Interviewer: The target is the phosphocarrier protein HPr from Spirochaetota, part of the bacterial system that takes up sugars. The binder is a nanobody, and both chains are numbered sequentially as shown.
Target sequence: MKIELTVINKSGLHAKPASLIVETASRFKNTKINIIKNSSTINAKSILGILSLEANQGTSLVFEANGREENEALQALKNLFDLHFGELPGGKP
Starting nanobody: QVQLQESGGGLVQAGGSLRLSCAASGNISSTSGRGWYRQAPGKEREFVAAIYLFDLTDYADSVKGRFTISRDNAKNTVYLQMNSLKPEDTAVYYCASNRYKYWGQGTQVTVSS

Structure prediction before any mutation:
Amino acid sequence: MKIELTVINKSGLHAKPASLIVETASRFKNTKINIIKNSSTINAKSILGILSLEANQGTSLVFEANGREENEALQALKNLFDLHFGELPGGKP
Amino acid sequence: QVQLQESGGGLVQAGGSLRLSCAASGNISSTSGRGWYRQAPGKEREFVAAIYLFDLTDYADSVKGRFTISRDNAKNTVYLQMNSLKPEDTAVYYCASNRYKYWGQGTQVTVSS
């Protein structure tokens, strides 16, 4: 099962967003979760893997989940992206 | 019109506690992430705390250990328990959801020394 998520936050997938992704993905022990950027595939449960993507603002990523919890995993990951990992969009109210 | 409603602000002495509520209308899913932000006079709005699916939480360094974010999905409401309040916590507190499409009107928190 696959979903496409775009990095909207200005800082990109630096240490804080990467740790949120790992913490979320690691919750789903019966599901394999990968991140695909272009032709590269990395394990969403690996913080070093996520940081190696060098995913900046505007980057589109494909999250692939295969397992018992695949739907729940993708929804939880989408939830992080929908709030831009807590980063304000740079505008006032 | 209003999709998020903050409440629970007020005046407290330093060291005191307050609990803020962020109630959402039916148009906002109870499974959406919600964040708390604050803005002091003359300053930019800043991140305070967020809650995501499966109760994953995140806090600004300045509030870790003092503030706790939680939610009640049945009431579609997110809470911010604020303990050990300091004068520096004085601000209008805002709740946001859905890629910052929805914001509340804010609730004033004033911490006197």
Which part of the target does the nanobody cover?

Designer: It covers a patch made of helix residues, including Lys16, Leu20, Glu23, Gln75, Ala76, Asn79, Leu80 and Leu83, and the loop from His84 to Pro89. The patch is largely greasy, with charges at its edges and exposed backbone around Gly86. Every structure and every effect on binding described here comes from a prediction model, not from a laboratory test.

Interviewer: Would the tyrosine 52 to phenylalanine mutant bind the target less well than the best design so far, which is the starting one?

Designer: Yes, it is predicted to bind less well. Tyr52, in CDR2, lies against the target's Asn79, Leu80 and Leu83, and its side chain hydrogen-bonds to the backbone of Gly86. Phe52 keeps the two leucines and gains Phe85, but loses Asn79 and that bond. The missing hydroxyl probably explains the drop. The start stays the best design so far.

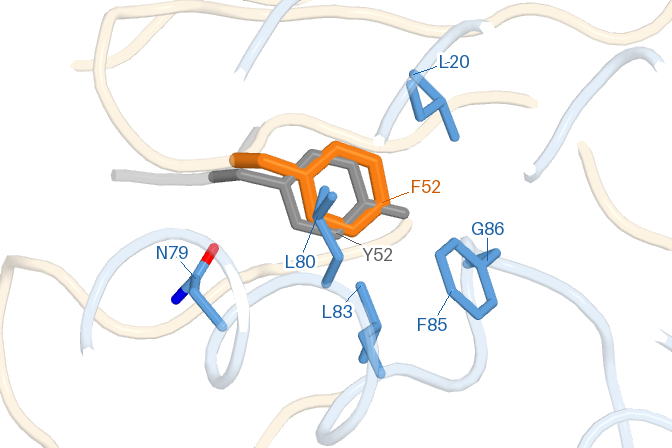
Tyrosine 52 to phenylalanine, old side chain gray and new one orange, with target residues Leu20, Asn79, Leu80, Leu83, Phe85 and Gly86 in blue. Throughout, dashed lines are the polar contacts of just the one model drawn; only those that persist from model to model count as bonds in the text.

Interviewer: How would aspartate 58 to tyrosine plus tyrosine 100 to valine change the binder's engagement with the target?

Designer: The prediction is that they weaken it severely. In the start, Asp58 of CDR2 forms a salt bridge with the target's Lys16, and Tyr100 of CDR3 covers Leu83, His84 and Glu87 to Pro89 while hydrogen-bonding to loop backbone. The mutant gives no reliable placement, so its contacts can't be read. Losing a charge pair and a large aromatic ring plausibly hurts, but the two effects can't be separated. The start is retained.

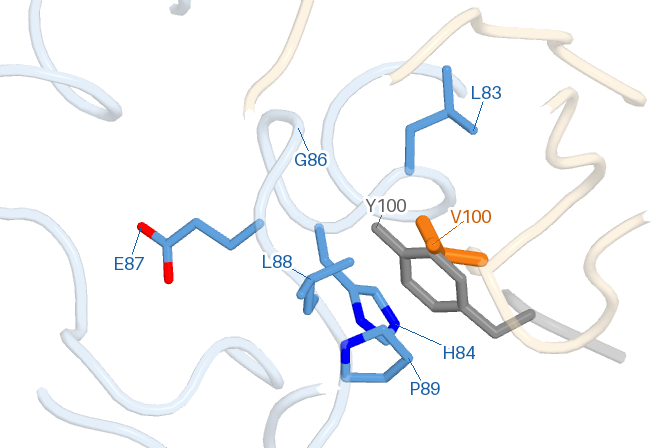
Tyrosine 100 to valine, beside target residues Leu83, His84, Gly86, Glu87, Leu88 and Pro89.

Interviewer: What would you expect arginine 34 to methionine and serine 97 to aspartate to do to the strength of binding, if anything?

Designer: Weaken it greatly, according to the model. Arg34 in CDR1 and Ser97 in CDR3 each only graze the target's Leu83, and their replacements make no lasting contact. Yet the whole binder shifts, and the binder's Thr31, Phe54 and Arg99 each lose a contact. The direct contacts don't explain so large a loss. The start remains the best design so far.

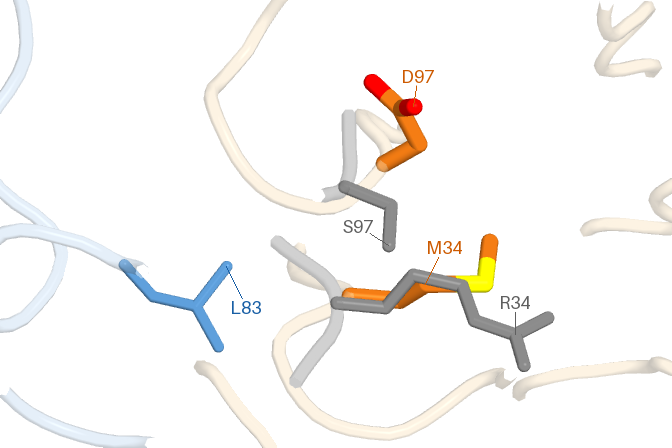
Arginine 34 to methionine and serine 97 to aspartate, near the target's Leu83.

Interviewer: Would the mutant with phenylalanine 54 to tyrosine and arginine 99 to serine bind less well than the best design so far?

Designer: No, it is predicted to bind better. Tyr54, in CDR2, keeps the contacts Phe54 had with the target's Arg27, Phe28 and Ala76. In CDR3, Arg99 has a salt bridge with Asp82 but also sits near the like-charged Lys78. Ser99 gives up the salt bridge, keeps the backbone pairing with Asp82 and adds a side-chain hydrogen bond to that residue's backbone. Relief from the charge clash may help, though neither substitution can claim the gain. Both carry forward.

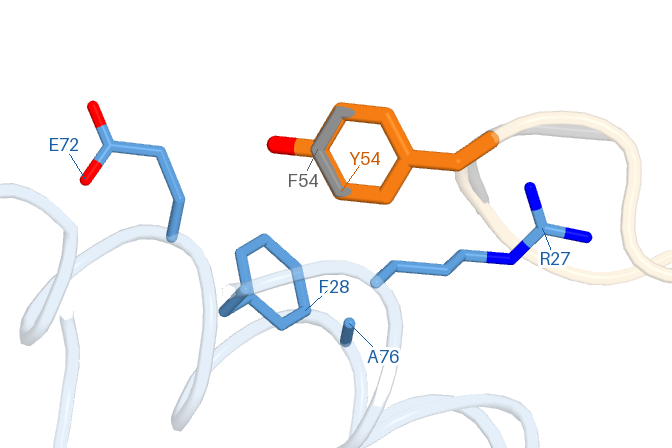
Phenylalanine 54 to tyrosine, against target residues Arg27, Phe28, Glu72 and Ala76.

Interviewer: How would arginine 34 to methionine with glycine 35 to tryptophan change engagement?

Designer: It is predicted to weaken it drastically. Both CDR1 positions make only marginal contact with the target's Leu83, and the mutant yields no dependable arrangement to inspect. Trp35 puts great bulk where there was no side chain, which may be too much for the space, but Met34 is present as well. Neither substitution is kept.

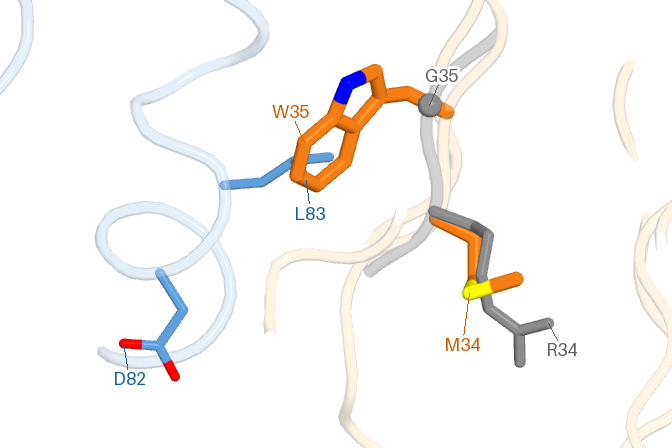
Glycine 35 to tryptophan and arginine 34 to methionine, laid onto the earlier design's position near the target's Asp82 and Leu83.

Interviewer: What would you expect leucine 53 to proline to do to the strength of binding, if anything?

Designer: Weaken it by a wide margin, the model says. Leu53, in CDR2, covers the target's Gln75, Ala76 and Asn79, and its backbone hydrogen-bonds to Asn79. Pro53 touches only Asn79. Proline has no backbone NH to offer and less greasy surface, a likely reason for the loss. The binder's Gly33 picks up a bond to Asn79, while Thr31 drops one. Leu53 stays.

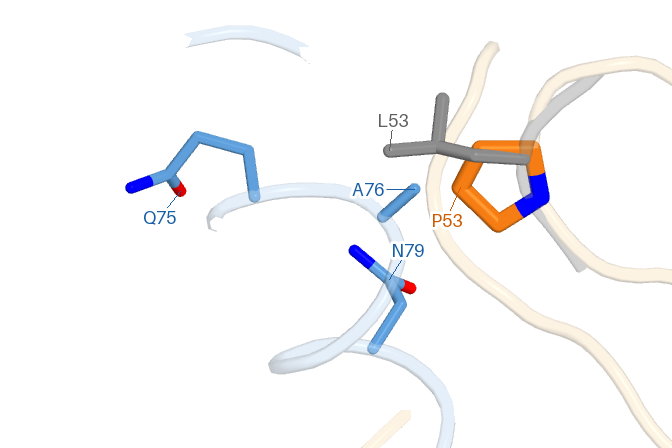
Leucine 53 to proline, with target residues Gln75, Ala76 and Asn79.

Interviewer: Would the leucine 53 to asparagine, tyrosine 54 to aspartate mutant bind less well than the best design so far?

Designer: Yes, far less well by prediction. Asn53 keeps Ala76 and bonds to Asn79 on the target, but no longer covers Gln75. Asp54 loses Arg27, Phe28 and Ala76 altogether. Tyr52 finds new partners around Phe85, without rescuing the mutant. Swapping greasy and aromatic side chains for small polar ones probably suits this surface badly, though the shares are unknown. The best design so far is unchanged.

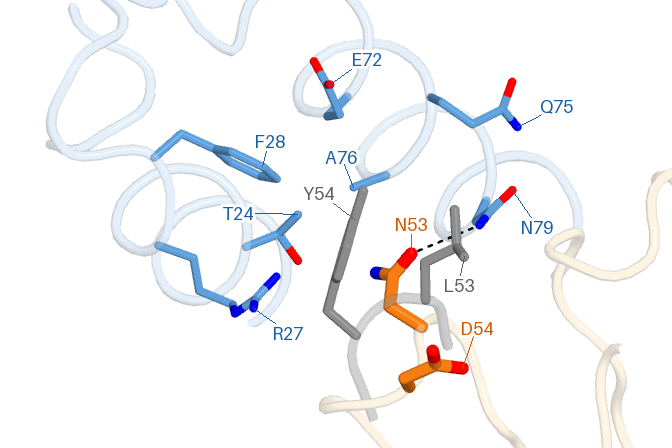
Leucine 53 to asparagine and tyrosine 54 to aspartate, with target residues Thr24, Arg27, Phe28, Glu72, Gln75, Ala76 and Asn79.

Interviewer: How would aspartate 55 to glycine plus tyrosine 100 to phenylalanine change engagement?

Designer: They are predicted to strengthen it. Position 55, in CDR2, has no lasting target contact before or after. Phe100 keeps all the packing of Tyr100, from the target's Leu83 to Pro89, but loses the hydrogen bonds to the backbone of Leu83, Gly86 and Glu87. Perhaps a purely greasy ring suits this pocket better, but Gly55 could equally be responsible. Both substitutions join the best design so far.

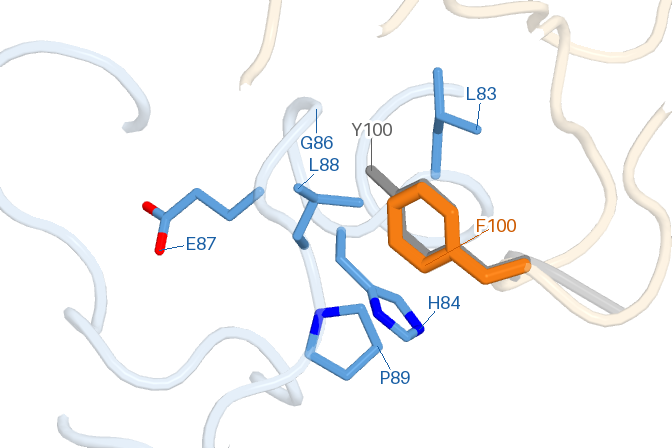
Tyrosine 100 to phenylalanine, with target residues Leu83, His84, Gly86, Glu87, Leu88 and Pro89.

Interviewer: What would you expect leucine 53 to tryptophan and phenylalanine 100 to glycine to do to binding strength, if anything?

Designer: Weaken it heavily, on the model's account. No trustworthy arrangement emerges, so there are no new contacts to compare. Gly100 has no side chain to cover the target's Leu83 and Leu88, a probable part of the loss. Whether Trp53 is also too big for the place of Leu53 can't be told here. Leu53 and Phe100 remain.

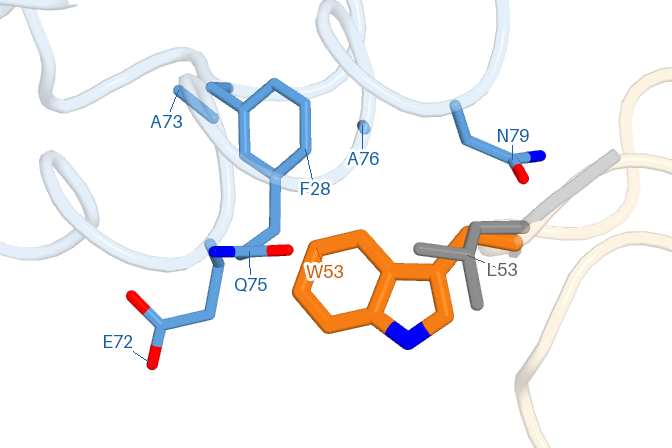
Leucine 53 to tryptophan, with target residues Phe28, Glu72, Ala73, Gln75, Ala76 and Asn79.

Interviewer: Would the tyrosine 52 to leucine, tyrosine 54 to proline mutant bind less well than the best design so far?

Designer: Yes, much less well, as predicted. Leu52 still lies on the target's Leu80 and Leu83 but loses the side-chain bond to Gly86. Pro54 swaps its packing on Arg27, Phe28 and Ala76 for one backbone bond to Arg27. Losing two aromatic rings and a hydroxyl is the likely cause, with no way to divide the blame. Both tyrosines stay.

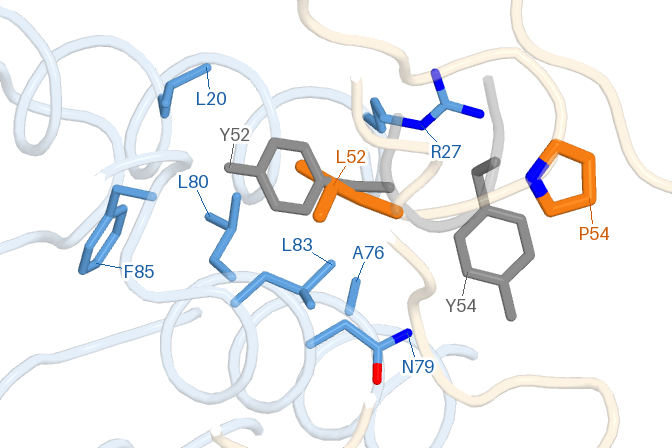
Tyrosine 52 to leucine and tyrosine 54 to proline, with target residues Leu20, Arg27, Ala76, Asn79, Leu80, Leu83 and Phe85.

Interviewer: How would tyrosine 52 to aspartate with leucine 56 to tyrosine change engagement?

Designer: The model expects them to weaken it profoundly, and it finds no firm placement. Before the change, Tyr52 covers the target's Leu80 and Leu83, while Leu56, also in CDR2, rests on Leu20 and Glu23. A charged Asp52 facing leucines is a plausible culprit, but Tyr56 is untested alone. The best design so far stands.

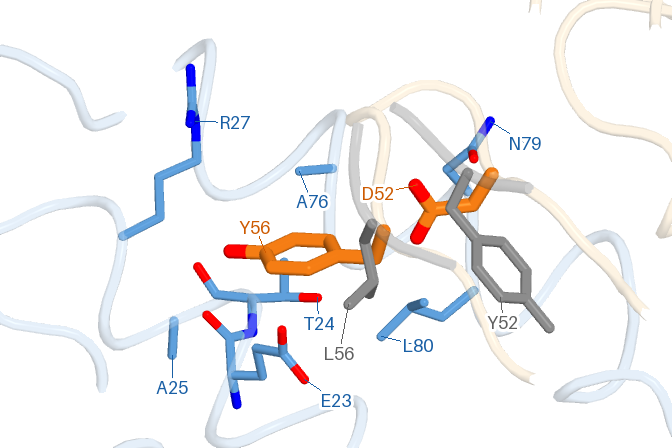
Tyrosine 52 to aspartate and leucine 56 to tyrosine, laid onto the earlier design's position, with target residues Glu23, Thr24, Ala25, Arg27, Ala76, Asn79 and Leu80.

Interviewer: What would you expect lysine 101 to arginine to do to the strength of binding, if anything?

Designer: Probably nothing; the prediction is about level. Position 101, in CDR3, has no lasting target contact with either residue, and the positive charge is preserved. The substitution is not carried forward.

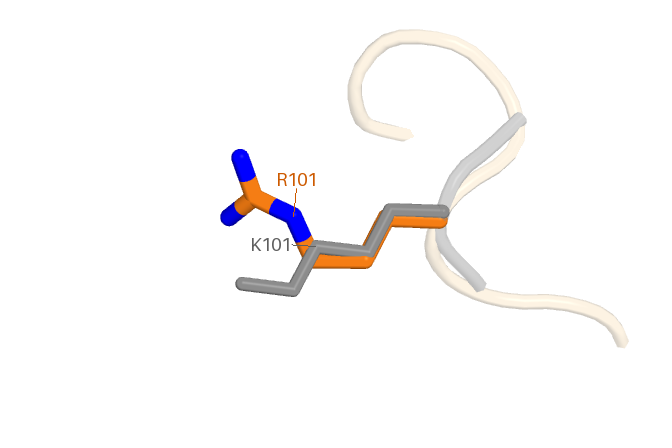
Lysine 101 to arginine, with no target residue close enough to be drawn.

Interviewer: Would the aspartate 58 to leucine mutant bind less well than the best design so far?

Designer: Yes, far less well in the model. Asp58 packs on the target's Lys16 and Leu20 and holds a salt bridge with Lys16. Leu58 merely grazes that area, and Ser99 loses its side-chain bond to the backbone of Asp82. An uncharged side chain can't pair with lysine, which probably accounts for much of the loss. Asp58 stays.

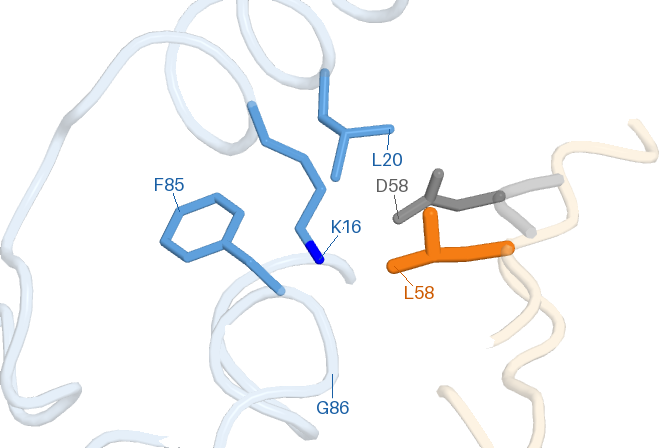
Aspartate 58 to leucine, with target residues Lys16, Leu20, Phe85 and Gly86.

Interviewer: How would leucine 53 to proline change engagement now that the surrounding design is different?

Designer: It is again predicted to weaken it strongly. Pro53 keeps the target's Ala76 and Asn79 this time, but loses Gln75 and the backbone bond to Asn79. As before, Gly33 gains a bond to Asn79 and Thr31 loses one. Proline's missing NH remains the likeliest reason. Leu53 is kept.

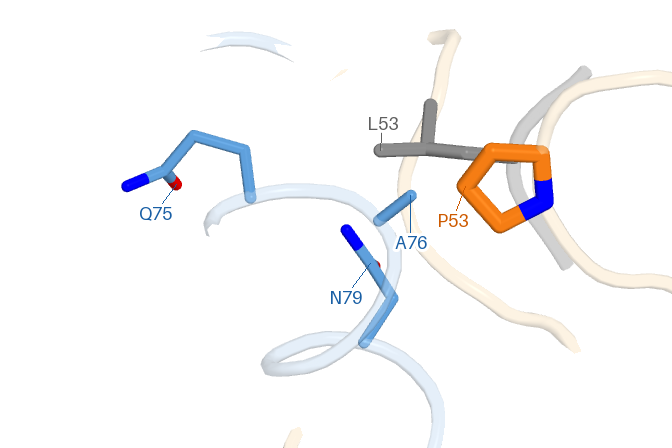
Leucine 53 to proline in the updated design, with target residues Gln75, Ala76 and Asn79.

Interviewer: What would you expect glycine 33 to alanine to do to the strength of binding, if anything?

Designer: Strengthen it, by prediction. Gly33, in CDR1, only skims the target's Asn79 and Leu83, whereas Ala33 packs against both, and Tyr52 gains contact with Leu20. One small greasy methyl group probably fills a little unused space. As the only substitution, it earns the credit, and Ala33 enters the best design so far.

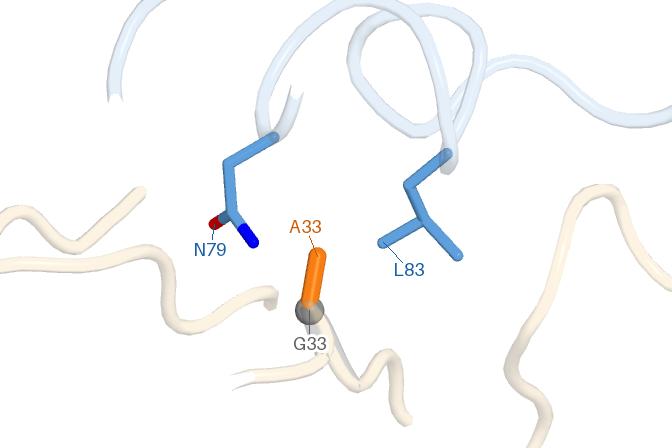
Glycine 33 to alanine, beside the target's Asn79 and Leu83.

Interviewer: Would the serine 32 to asparagine, phenylalanine 100 to glycine mutant bind less well than the best design so far?

Designer: Yes, far less well, the model predicts. Asn32, in CDR1, still makes only slight contact, now with the target's Asn79 and Asp82. Gly100 keeps just a trace of Leu88, and Tyr52 loses Leu20 and its bond to Gly86. The vanished aromatic ring is the likelier cause, though Asn32 isn't cleared. Neither is kept.

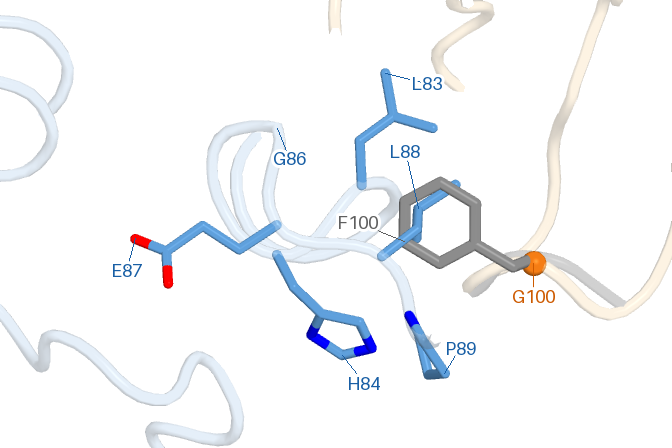
Phenylalanine 100 to glycine, with target residues Leu83, His84, Gly86, Glu87, Leu88 and Pro89.

Interviewer: How would alanine 33 to tryptophan plus glycine 35 to isoleucine change engagement?

Designer: They are predicted to weaken it very badly, with no credible arrangement to examine. Ala33 sits snugly on the target's Asn79 and Leu83, and Gly35 is close by. Two much larger side chains may simply not fit, but which does more harm is open. Ala33 and Gly35 stay.

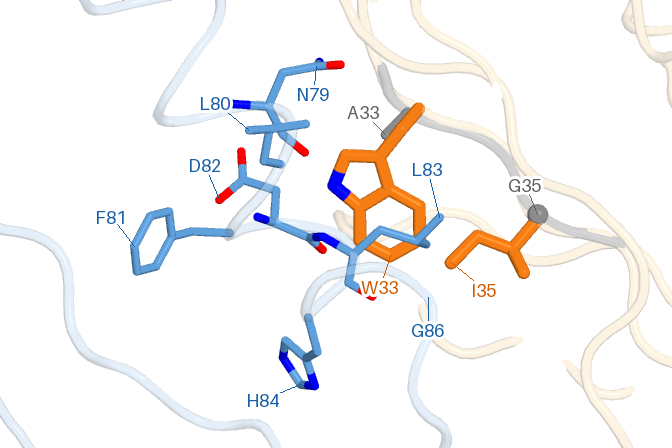
Alanine 33 to tryptophan and glycine 35 to isoleucine, laid onto the earlier design's position, with target residues Asn79, Leu80, Phe81, Asp82, Leu83, His84 and Gly86.

Interviewer: What would you expect serine 99 to alanine and phenylalanine 100 to tyrosine to do to binding strength, if anything?

Designer: Weaken it, in the model's view, though less drastically than many others. Ala99 keeps the backbone pairing with the target's Asp82 but loses the side-chain bonds to Asp82 and His84. Tyr100 regains its hydrogen bonds to the loop backbone, and that doesn't compensate. Losing the serine hydroxyl probably matters, but the pair can't be split. Ser99 and Phe100 remain.

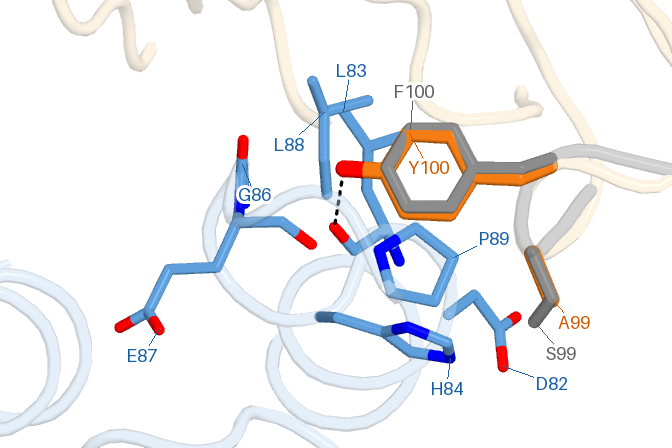
Phenylalanine 100 to tyrosine and serine 99 to alanine, with target residues Asp82, Leu83, His84, Gly86, Glu87, Leu88 and Pro89.

Interviewer: Would the alanine 33 to phenylalanine, phenylalanine 100 to isoleucine mutant bind less well than the best design so far?

Designer: Yes, far less well by prediction, and again without a usable placement. Phe33 may be too bulky beside the target's Asn79 and Leu83, and Ile100 lacks the flat ring that covers Leu83 to Pro89. Either could be to blame. The best design so far is unchanged.

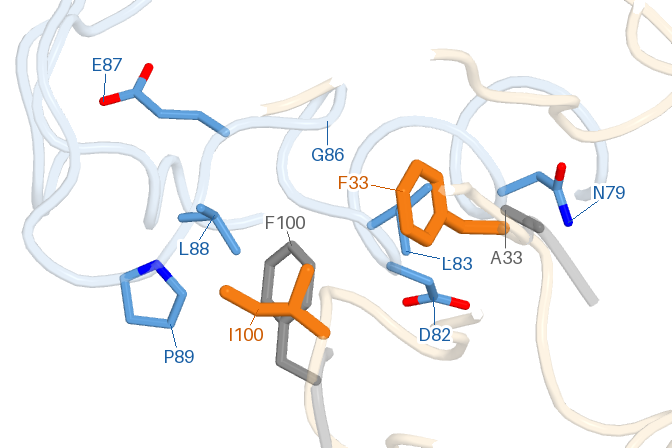
Phenylalanine 100 to isoleucine and alanine 33 to phenylalanine, laid onto the earlier design's position, with target residues Asn79, Asp82, Leu83, Gly86, Glu87, Leu88 and Pro89.

Interviewer: Which design comes out best overall?

Designer: The one carrying Ala33, Tyr54, Gly55, Ser99 and Phe100. It is predicted to bind far better than the start, with a confidently modelled interface, but whether it really binds is unknown.
Final nanobody: QVQLQESGGGLVQAGGSLRLSCAASGNISSTSARGWYRQAPGKEREFVAAIYLYGLTDYADSVKGRFTISRDNAKNTVYLQMNSLKPEDTAVYYCASNSFKYWGQGTQVTVSS

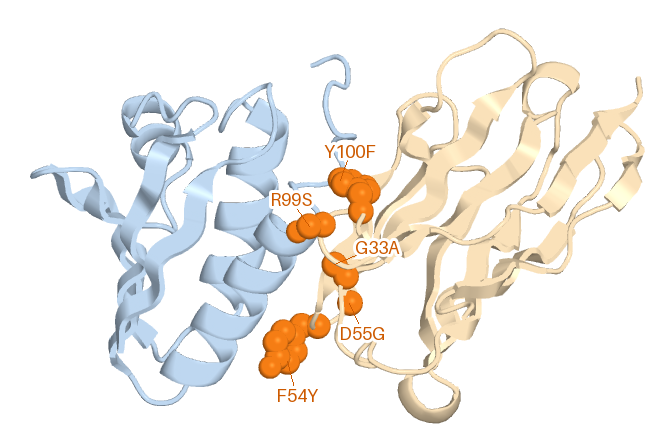
The whole final complex, target pale blue and nanobody pale orange, with the side chains that differ from the start as orange spheres.

Interviewer: So what does this target want from a binder?

Designer: The predictions favor a greasy, aromatic core with a few well-placed polar groups. Position 100 wants an aromatic ring over Leu83 to Pro89: valine, glycine and isoleucine all appear in mutants that fare far worse, always with a partner substitution. Phenylalanine looks preferable to tyrosine, though never tested alone. Position 52 wants tyrosine, for both its ring and its bond to Gly86; removing the hydroxyl alone costs binding.

Leucine suits position 53, against Gln75, Ala76 and Asn79, and proline there is harmful in two backgrounds. Position 54 favors an aromatic ring near Arg27, Phe28 and Ala76. Position 58 needs aspartate to pair with Lys16, and leucine alone is very damaging. Position 33 rewards alanine over glycine, while much bulkier groups look risky. Serine at 99 seems to suit Asp82 and His84, but its evidence is always shared with another substitution.

Avoid disturbing positions 34, 35 and 97 without good reason: their mutants do badly, although the contacts don't fully show why. Position 101 appears tolerant, at least of arginine. The framework residues Tyr37, Arg45, Phe47 and Trp103 also touch Gly86 or Leu88, but no substitution tests them.